Side-chain changes in a minibinder against a Thermococcus ArsR-family transcriptional regulator

Target, the ArsR-family regulator (possibly a single domain of it): MSGKELNETTKRVFEFIKENPGLNFNEISRRLGLAKGDLQYHIYKLEKMGVVKSKRSGLKRHYFPAGIFSEKEEDVLSLISSENMREIIMYLITNPGITQKELCEKIGLSPPTINYYMSKLEKLGLVEGSREGKFVRYYFVGDRELFIKMIRNYHPSLLERWADRIVDIFLDFGG

Starting minibinder: MSEEEEEEEEFDEEFEKLAERFGDGFAKLLREAFEELGFDFEKFDFLDDEEEREKLRKFARKMIEKFLEKLAQ

Computed backbone of the complex, before any changes:
Amino acid sequence: MSGKELNETTKRVFEFIKENPGLNFNEISRRLGLAKGDLQYHIYKLEKMGVVKSKRSGLKRHYFPAGIFSEKEEDVLSLISSENMREIIMYLITNPGITQKELCEKIGLSPPTINYYMSKLEKLGLVEGSREGKFVRYYFVGDRELFIKMIRNYHPSLLERWADRIVDIFLDFGG
Amino acid sequence: MSEEEEEEEEFDEEFEKLAERFGDGFAKLLREAFEELGFDFEKFDFLDDEEEREKLRKFARKMIEKFLEKLAQ
């Protein structure tokens, strides 16, 4: 590949990261259709230029345009980069006191899978449980305004899916 | 019974379905948004075609945005 083509690909990677902040390396590779070795070269170049930064969250490294987001915003973007986590957080924000059983039913994930995500949120201090009889009710205690802002701005497809669910309810109404 | 009363009765069932699917808080605020924003069901063709479906989707999206604004406060 000529240096001209690499510079064009480097720009393409940068623009993608600006439009999709908080994705991990494998997701960027998959979405751009770039081999991992090629992507690593372009990200290294962008990091050296100081226009892209990364942060570790758990076992994965997440990528952001440099100088755009606060540390708290980057943490939220990393967390909501997971589709399952976005749905769980949306249900927690919209349904104070939801139980694990209700989350399993509404999202369609197994109890061990929901427990994995809920334990991560509890460890991060974003969810608290309150025992009411035999059940634990969960409450989102994170910065609701910040999470809603990041979802609206960078994951609008979640809101489109929820709108479609509402439409399906009204169209099944039989009038 | 007037057409408006019949429409309100029909929408009570739909908002019960919304509460069951999304939760009581969400359904209550959606009902308030629905009344405030209004959707002209008298002119809405309930036949499942792309144009009518898109009108309802745009309205549902507005309801979600209004609901999220209240939760962010």
């Amino acid at each position: 590949m000529s240096g001209k083509e690499l510079n064009e690909t480097t720009k393409r990677v940068f623009e993608f990261i600006k439009e999709n902040p908080g994705l991990n390396f494998n997701e960027i590779s998959r979405r751009l259709g770039l081999a991992k070795g090629d992507l690593q070269y372009h990200i290294y170049k962008l990091e050296k230029m100081g226009v892209v930064k990364s942060k570790r969250s758990g076992l994965k490294r997440h990528y952001f345009p440099a100088g755009i987001f606060s540390e708290k915003e980057e943490d939220v973007l990393s967390l909501i980069s997971s589709e399952n986590m976005r749905e769980i957080i949306m249900y927690l924000i919209t349904n104070p006191g939801i139980t694990q059983k209700e989350l399993c039913e509404k999202i369609g994930l197994s109890p061990p899978t929901i427990n994995y995500y809920m334990s991560k949120l509890e460890k991060l201090g974003l969810v608290e449980g309150s025992r009411e009889g035999k059940f634990v009710r969960y409450y989102f205690v994170g910065d609701r305004e910040l999470f809603i802002k990041m979802i609206r701005n960078y994951h609008p497809s979640l809101l489109e899916r929820w709108a479609d669910r509402i439409v399906d309810i009204f169209l099944d109404f039989g009038g | 019974m007037s057409e408006e009363e019949e429409e309100e009765e029909e929408f009570d069932e739909e908002f019960e379905k919304l509460a069951e699917r999304f939760g009581d808080g969400f359904a209550k605020l959606l009902r308030e948004a629905f009344e405030e924003l209004g959707f002209d069901f008298e002119k809405f063709d309930f036949l499942d075609d792309e144009e009518e479906r898109e009108k309802l989707r745009k309205f549902a999206r507005k309801m979600i945005e209004k609901f999220l604004e209240k939760l962010a406060q």

The site was mostly helical. It comprised a hydrophobic stretch of the target (Leu159, Trp162, Ala163, Ile166, Val167, Ile169, Phe170, Leu171 and Phe173), charged neighbours including Arg152, Asp164, Arg165 and Asp168, and a patch around Thr94 and Asn95. The 73-residue binder engaged it mainly through helices 1 and 3. Below, residues numbered up to 73 are the binder's, and higher numbers are the target's.

All structures and binding outcomes were computed predictions, with no experimental measurements behind them. Each variant was made from, and compared with, the best design so far, called the template.

The change p.Arg57Met replaced a helix 3 arginine that formed a salt bridge with target Asp164 and lay against Val167. Once it was made, the binder was predicted to grip the target far more tightly than the starting design did. Met57 rested on Ala163, Asp164 and Val167, while binder Arg53 took over the bridge to Asp164. A flexible nonpolar side chain probably suited this partly hydrophobic spot, especially as the acid kept a partner. This variant became the template.

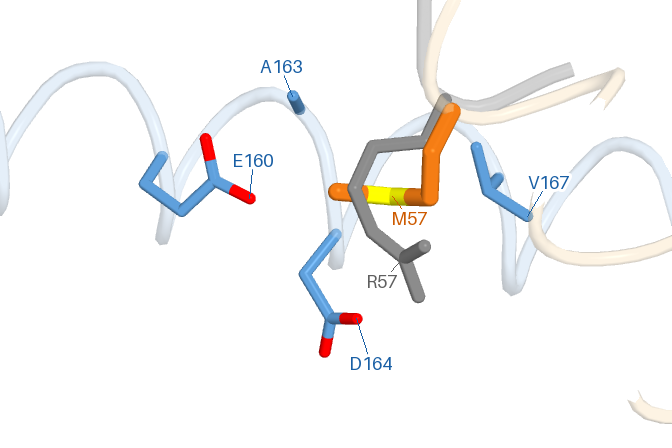
The change p.Arg57Met, with the old side chain in gray, the new one in orange, and target Glu160, Ala163, Asp164 and Val167 in blue. Only one of the repeated predictions is pictured each time, with dashes for its possible hydrogen bonds; the text goes by what most predictions agree on, which may be fewer bonds.

In p.Phe34Leu/p.Gly38Asp/p.Phe46Glu, Phe34 of helix 2 had touched target Phe170, loop residue Phe46 had touched Gly174, and loop residue Gly38 had no stable contact. In terms of predicted binding, this was a step backward. Leu34 still reached Phe170, but Glu46 found no partner, and binder Phe11 lost Phe170. Adding acids while removing rings near a hydrophobic surface may have been responsible.

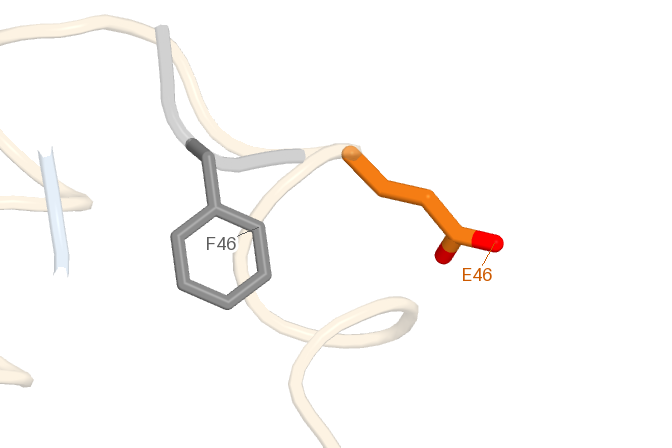
The change p.Phe46Glu, with the old binder laid onto the new pose and no target residue near enough to draw.

The variant p.Leu18Lys/p.Phe22Ala/p.Glu65Phe altered helices 1 and 3. Leu18 had contacted target Ile166 and Ile169, Phe22 had lain against Tyr91, Trp162 and Arg165 with a backbone hydrogen bond to Asn95, and Glu65 had paired with Arg152. The variant was expected to bind far more weakly than the template. It could not be placed reliably on the target, so its contacts were unknown. Lost hydrophobic packing and a lost charge pair were both plausible causes.

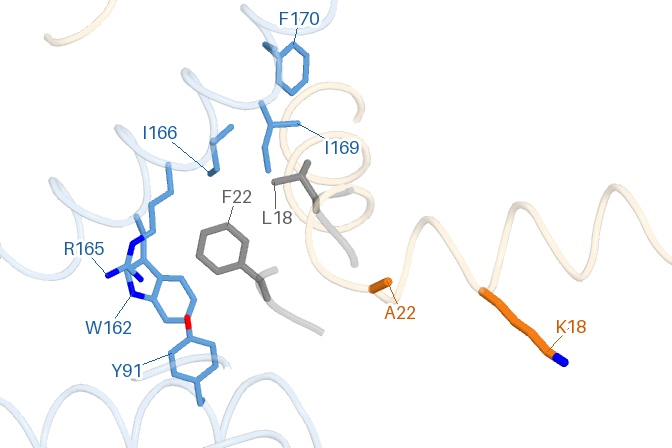
The changes p.Leu18Lys/p.Phe22Ala laid onto the template's pose, beside target Tyr91, Trp162, Arg165, Ile166, Ile169 and Phe170.

The single change p.Phe22Ile replaced that same helix 1 ring beside target Tyr91, Trp162 and Arg165. When modelled, it hurt binding. Ile22 only grazed Tyr91, Asn95, Lys106 and Ile169, and binder Leu18 lost Ile166. Hydrophobicity alone seemed insufficient here, as the shorter, branched side chain lacked the ring's reach and flat face.

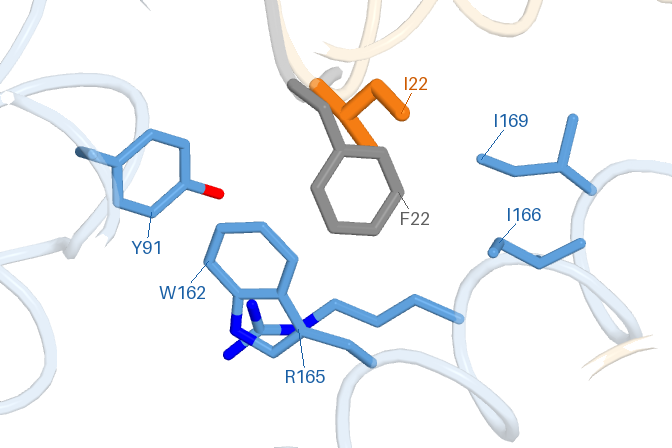
The change p.Phe22Ile with target Tyr91, Trp162, Arg165, Ile166 and Ile169.

In p.Phe11Trp/p.Glu20Arg, both on helix 1, Phe11 had touched target Phe170 and Glu20 had made a backbone hydrogen bond to Lys106. Predicted binding was essentially unaffected, and the template was kept. Trp11 contacted Phe173 instead, perhaps trading one aromatic partner for another. Arg20 retained the bond to Lys106, as a backbone interaction can despite a reversal of side-chain charge.

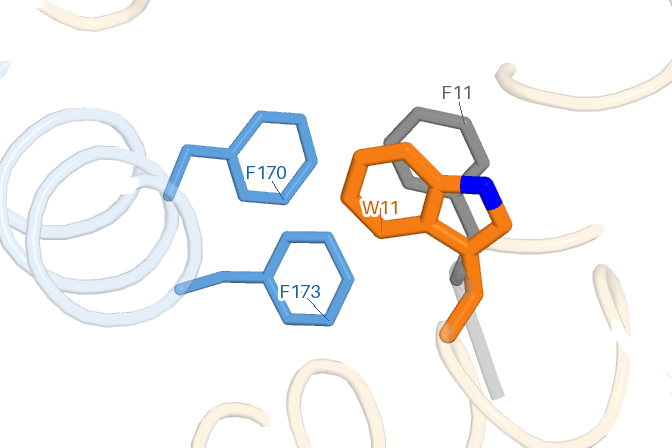
The change p.Phe11Trp with target Phe170 and Phe173.

The variant p.Asp24Asn/p.Leu56Gln/p.Leu71His replaced a helix 2 aspartate that skimmed target Asn95 and two helix 3 leucines, Leu56 on Val167 and Leu171, and Leu71 on Ile93 and Ile148. The computed effect was much weaker binding. No dependable model of the complex emerged. Polar side chains probably served the leucines' hydrophobic partners poorly, although no single change could be blamed.

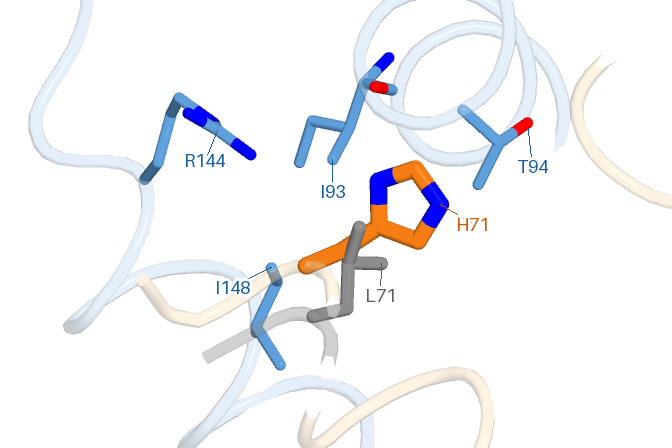
The change p.Leu71His with target Ile93, Thr94, Arg144 and Ile148.

The pair p.Phe34Ala/p.Glu65Leu removed the helix 2 ring on target Phe170 and the helix 3 acid bridged to Arg152. With these changes, the binder was predicted to hold the target more loosely than the template did. Ala34 made no lasting contact, Leu65 merely brushed Arg152, and binder Phe11 lost Phe170. Either thinner packing around Phe170 or the missing salt bridge could have explained the result.

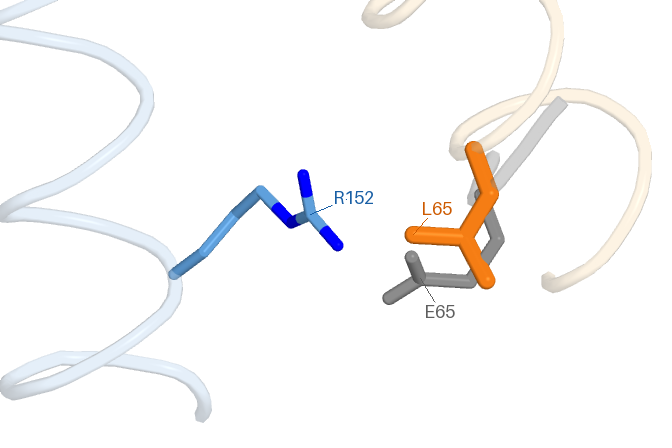
The change p.Glu65Leu with target Arg152.

In p.Glu14Asp/p.Leu47Arg/p.Leu56Pro, Glu14 of helix 1 had lain across target Ile169, Phe170 and Phe173, loop residue Leu47 had grazed Leu171, and Leu56 had contacted Val167 and Leu171. For modelled binding, the combination was a setback. Asp14 kept only Phe170 and Pro56 only Val167, while Arg47 still grazed Leu171. The shorter side chains at 14 and 56 presumably covered less hydrophobic surface, and proline may also have strained helix 3.

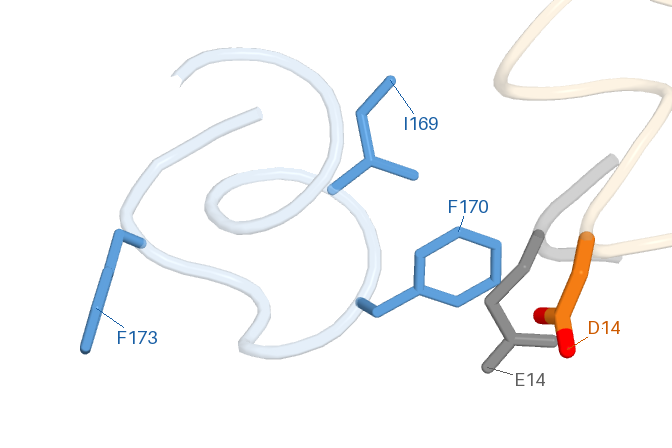
The change p.Glu14Asp with target Ile169, Phe170 and Phe173.

The pair p.Glu10Phe/p.Glu14Phe replaced acids one turn apart on helix 1. Glu10 had no regular partner, whereas Glu14 touched target Ile169, Phe170 and Phe173. This variant was expected to bind more strongly than the template. Phe10 reached Phe170, Phe173 and Gly174, Phe14 sat on Ile169 and Phe170, and binder Leu56 gained Phe170. Rings likely matched this nonpolar end of the site better than carboxylates had. Both changes were carried forward, their separate contributions unknown.

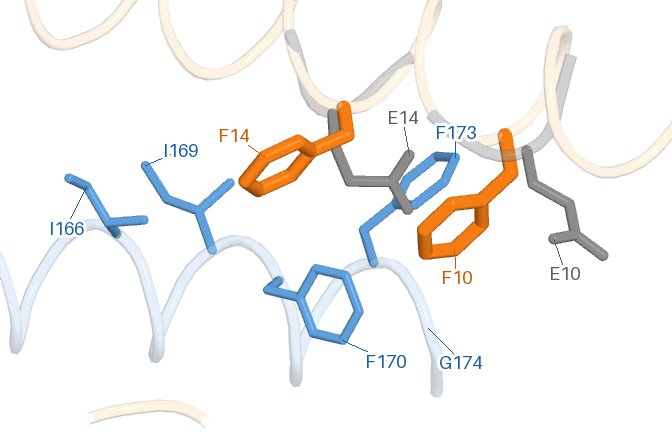
The changes p.Glu10Phe/p.Glu14Phe with target Ile166, Ile169, Phe170, Phe173 and Gly174.

The change p.Gly23Tyr fell in the turn between helices 1 and 2, where glycine lightly touched target Asn95 and Lys106. It severely hurt predicted binding, and the binder's position on the target became uncertain. The turn may have lacked room for a ring, or needed backbone angles that glycine adopts most easily.

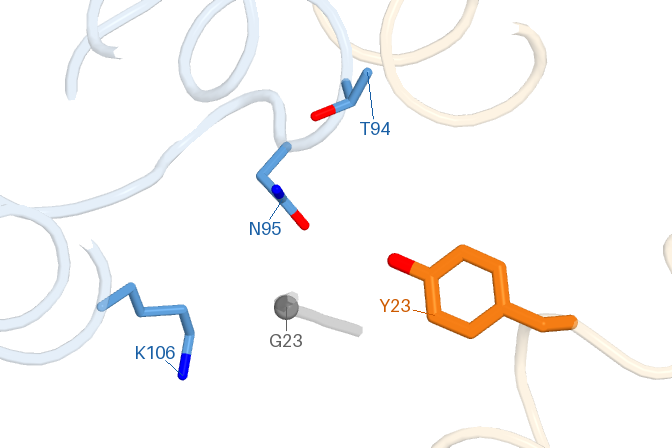
The change p.Gly23Tyr laid onto the template's pose, beside target Thr94, Asn95 and Lys106.

In p.Glu13Arg/p.Ala60Ile, Glu13 of helix 1 had skimmed target Phe173 and Ala60 of helix 3 had rested on Ala163. Computed binding was about the same, so neither change was retained. Arg13 settled against Phe173, and Ile60 spanned Ala163, Ile166 and Val167, while binder Leu30 lost Ile166. The contacts did not clearly explain why the added packing brought no benefit.

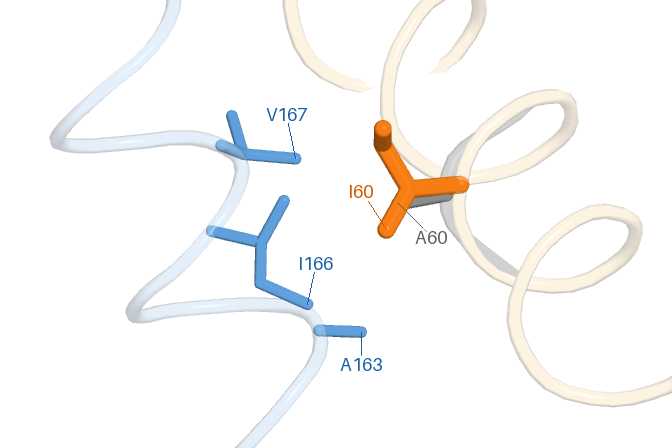
The change p.Ala60Ile with target Ala163, Ile166 and Val167.

The change p.Arg53Ala truncated a helix 3 arginine that bridged target Asp164 and Asp168 and leaned on Val167. The predicted effect was that binding became far weaker. Ala53 had no persistent contact with the target. Arginine apparently fitted this spot in two ways, its charged tip pairing with the acids and its aliphatic stem covering the valine.

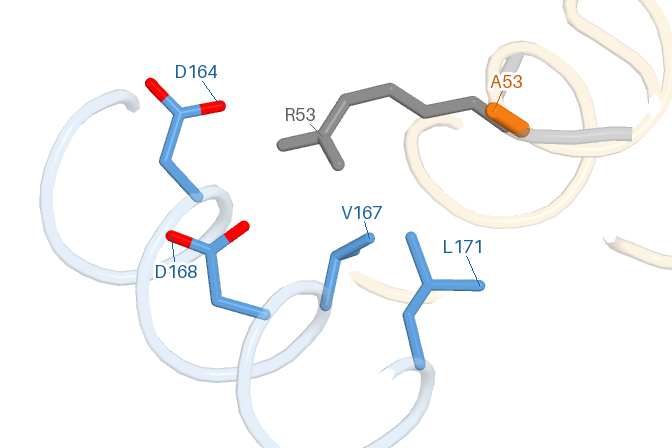
The change p.Arg53Ala with target Asp164, Val167, Asp168 and Leu171.

In p.Arg21Glu/p.Met57Arg/p.Ile64Leu, Arg21 of helix 1 had touched target Ile169 and the like-charged Arg165. On helix 3, Met57 had covered Ala163, Asp164 and Val167, and Ile64 had contacted Leu159, Trp162, Ala163 and Ile166. Once these changes were made, the modelled grip was looser than the template's. Glu21 formed a salt bridge with Arg165 and Leu64 kept the same partners, but Arg57 only bridged Asp164, while binder Arg53 lost Asp164 and Val167. The return to arginine was the likeliest cause, given the earlier single change at 57.

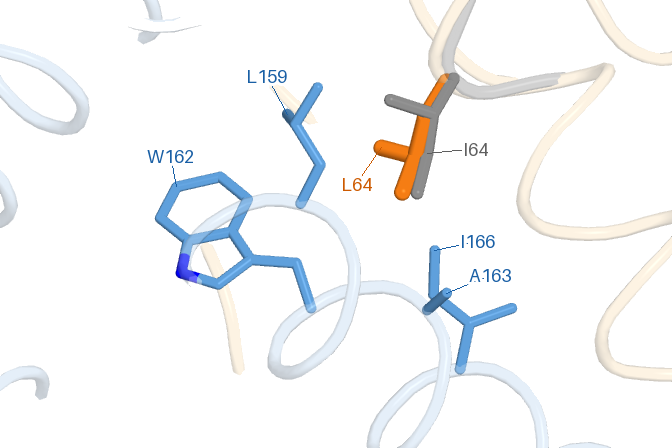
The change p.Ile64Leu with target Leu159, Trp162, Ala163 and Ile166.

The variant p.Glu65Asp/p.Phe67Met/p.Glu69Asp altered the end of helix 3, where Glu65 paired with target Arg152, Phe67 touched Thr94, and Glu69 had no consistent contact. In terms of predicted binding, it was an improvement and became the template. Asp65 and Asp69 both formed salt bridges with Arg152, and Asp65 added a backbone hydrogen bond to it. Met67 only brushed Thr94 and Trp162, while binder Leu29 gained Thr94. The shorter acids may have held Arg152 better, although no change was tested alone.

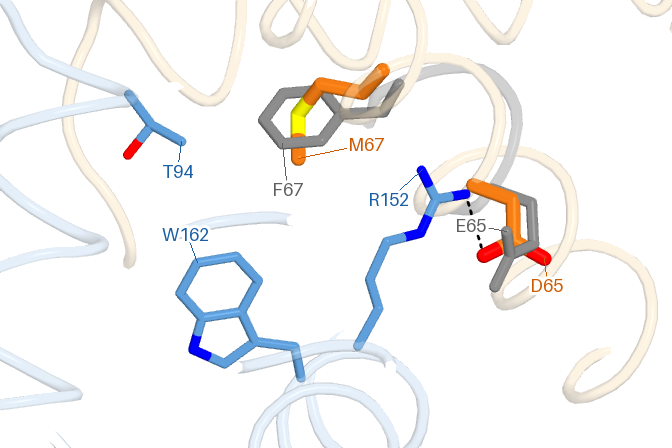
The changes p.Glu65Asp/p.Phe67Met with target Thr94, Arg152 and Trp162.

In p.Phe11Tyr/p.Asp45Thr, Phe11 of helix 1 had contacted target Phe170, and loop residue Asp45 had no stable partner. The variant was expected to bind on par with the template and was not adopted. Neither new residue engaged the target steadily, but binder Phe59 gained Phe170, suggesting that other rings could compensate for position 11.

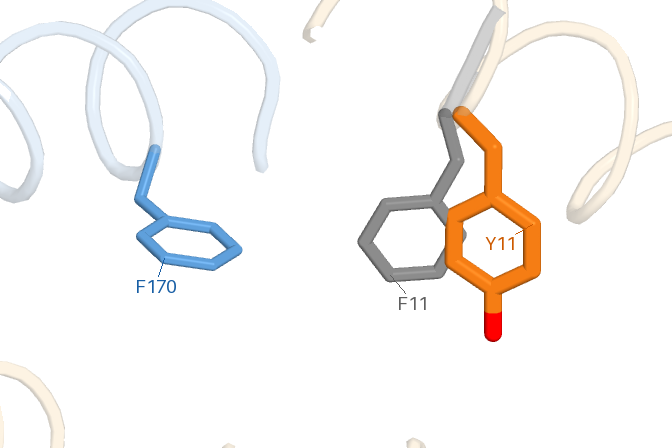
The change p.Phe11Tyr with target Phe170.

The change p.Arg61Tyr replaced a helix 3 arginine paired with target Glu160. It neither clearly helped nor hurt computed binding, and the template stood. Tyr61 lay against Glu160 and Ala163, so new packing may have offset the lost salt bridge.

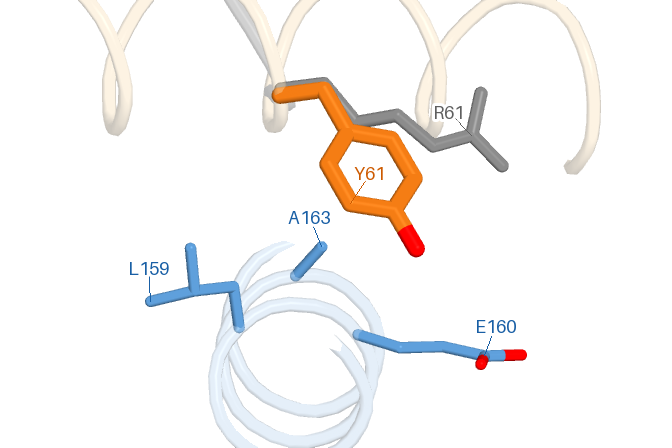
The change p.Arg61Tyr with target Leu159, Glu160 and Ala163.

The best design overall carried p.Glu10Phe/p.Glu14Phe/p.Arg57Met/p.Glu65Asp/p.Phe67Met/p.Glu69Asp. It was predicted to bind far better than the starting design, through a confidently modelled interface.

Final sequence: MSEEEEEEEFFDEFFEKLAERFGDGFAKLLREAFEELGFDFEKFDFLDDEEEREKLMKFARKMIDKMLDKLAQ

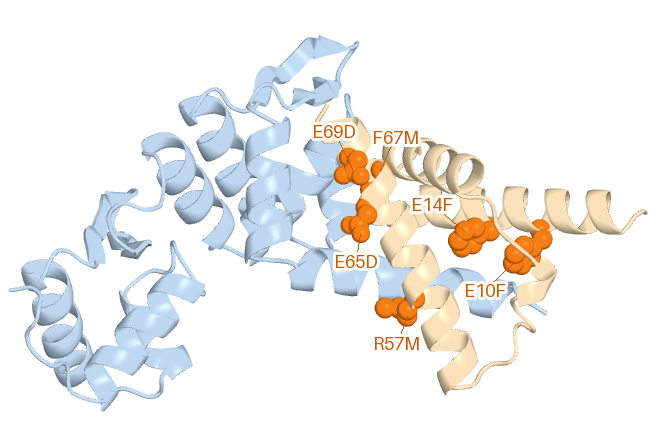
The whole final complex, with the target in pale blue, the binder in pale orange, and side chains that differ from the start as orange spheres.

The predictions favored a binder that covered the target's hydrophobic stretch and paired with the charges beside it. Single changes gave the clearest support: methionine at 57 over Ala163 and Val167, arginine at 53 for Asp164 and Asp168, phenylalanine at 22 against Trp162, and glycine at 23 in the turn. Combined changes suggested aromatic rings at 10 and 14 around Phe170, and aspartates at 65 and 69 for Arg152. More tentatively, they supported keeping hydrophobic side chains at binder positions 18, 34, 46, 56 and 71. Ile64 and Leu68 also contributed packing in the final model, while positions 11, 13, 20, 45, 60 and 61 tolerated the replacements tried without a predicted gain.

The predictions disfavored truncating Arg53, restoring arginine at 57, shrinking Phe22 and placing a bulky residue at 23. They also went against combinations that put polar residues or proline at hydrophobic contacts, or that removed the acid at 65 facing target Arg152.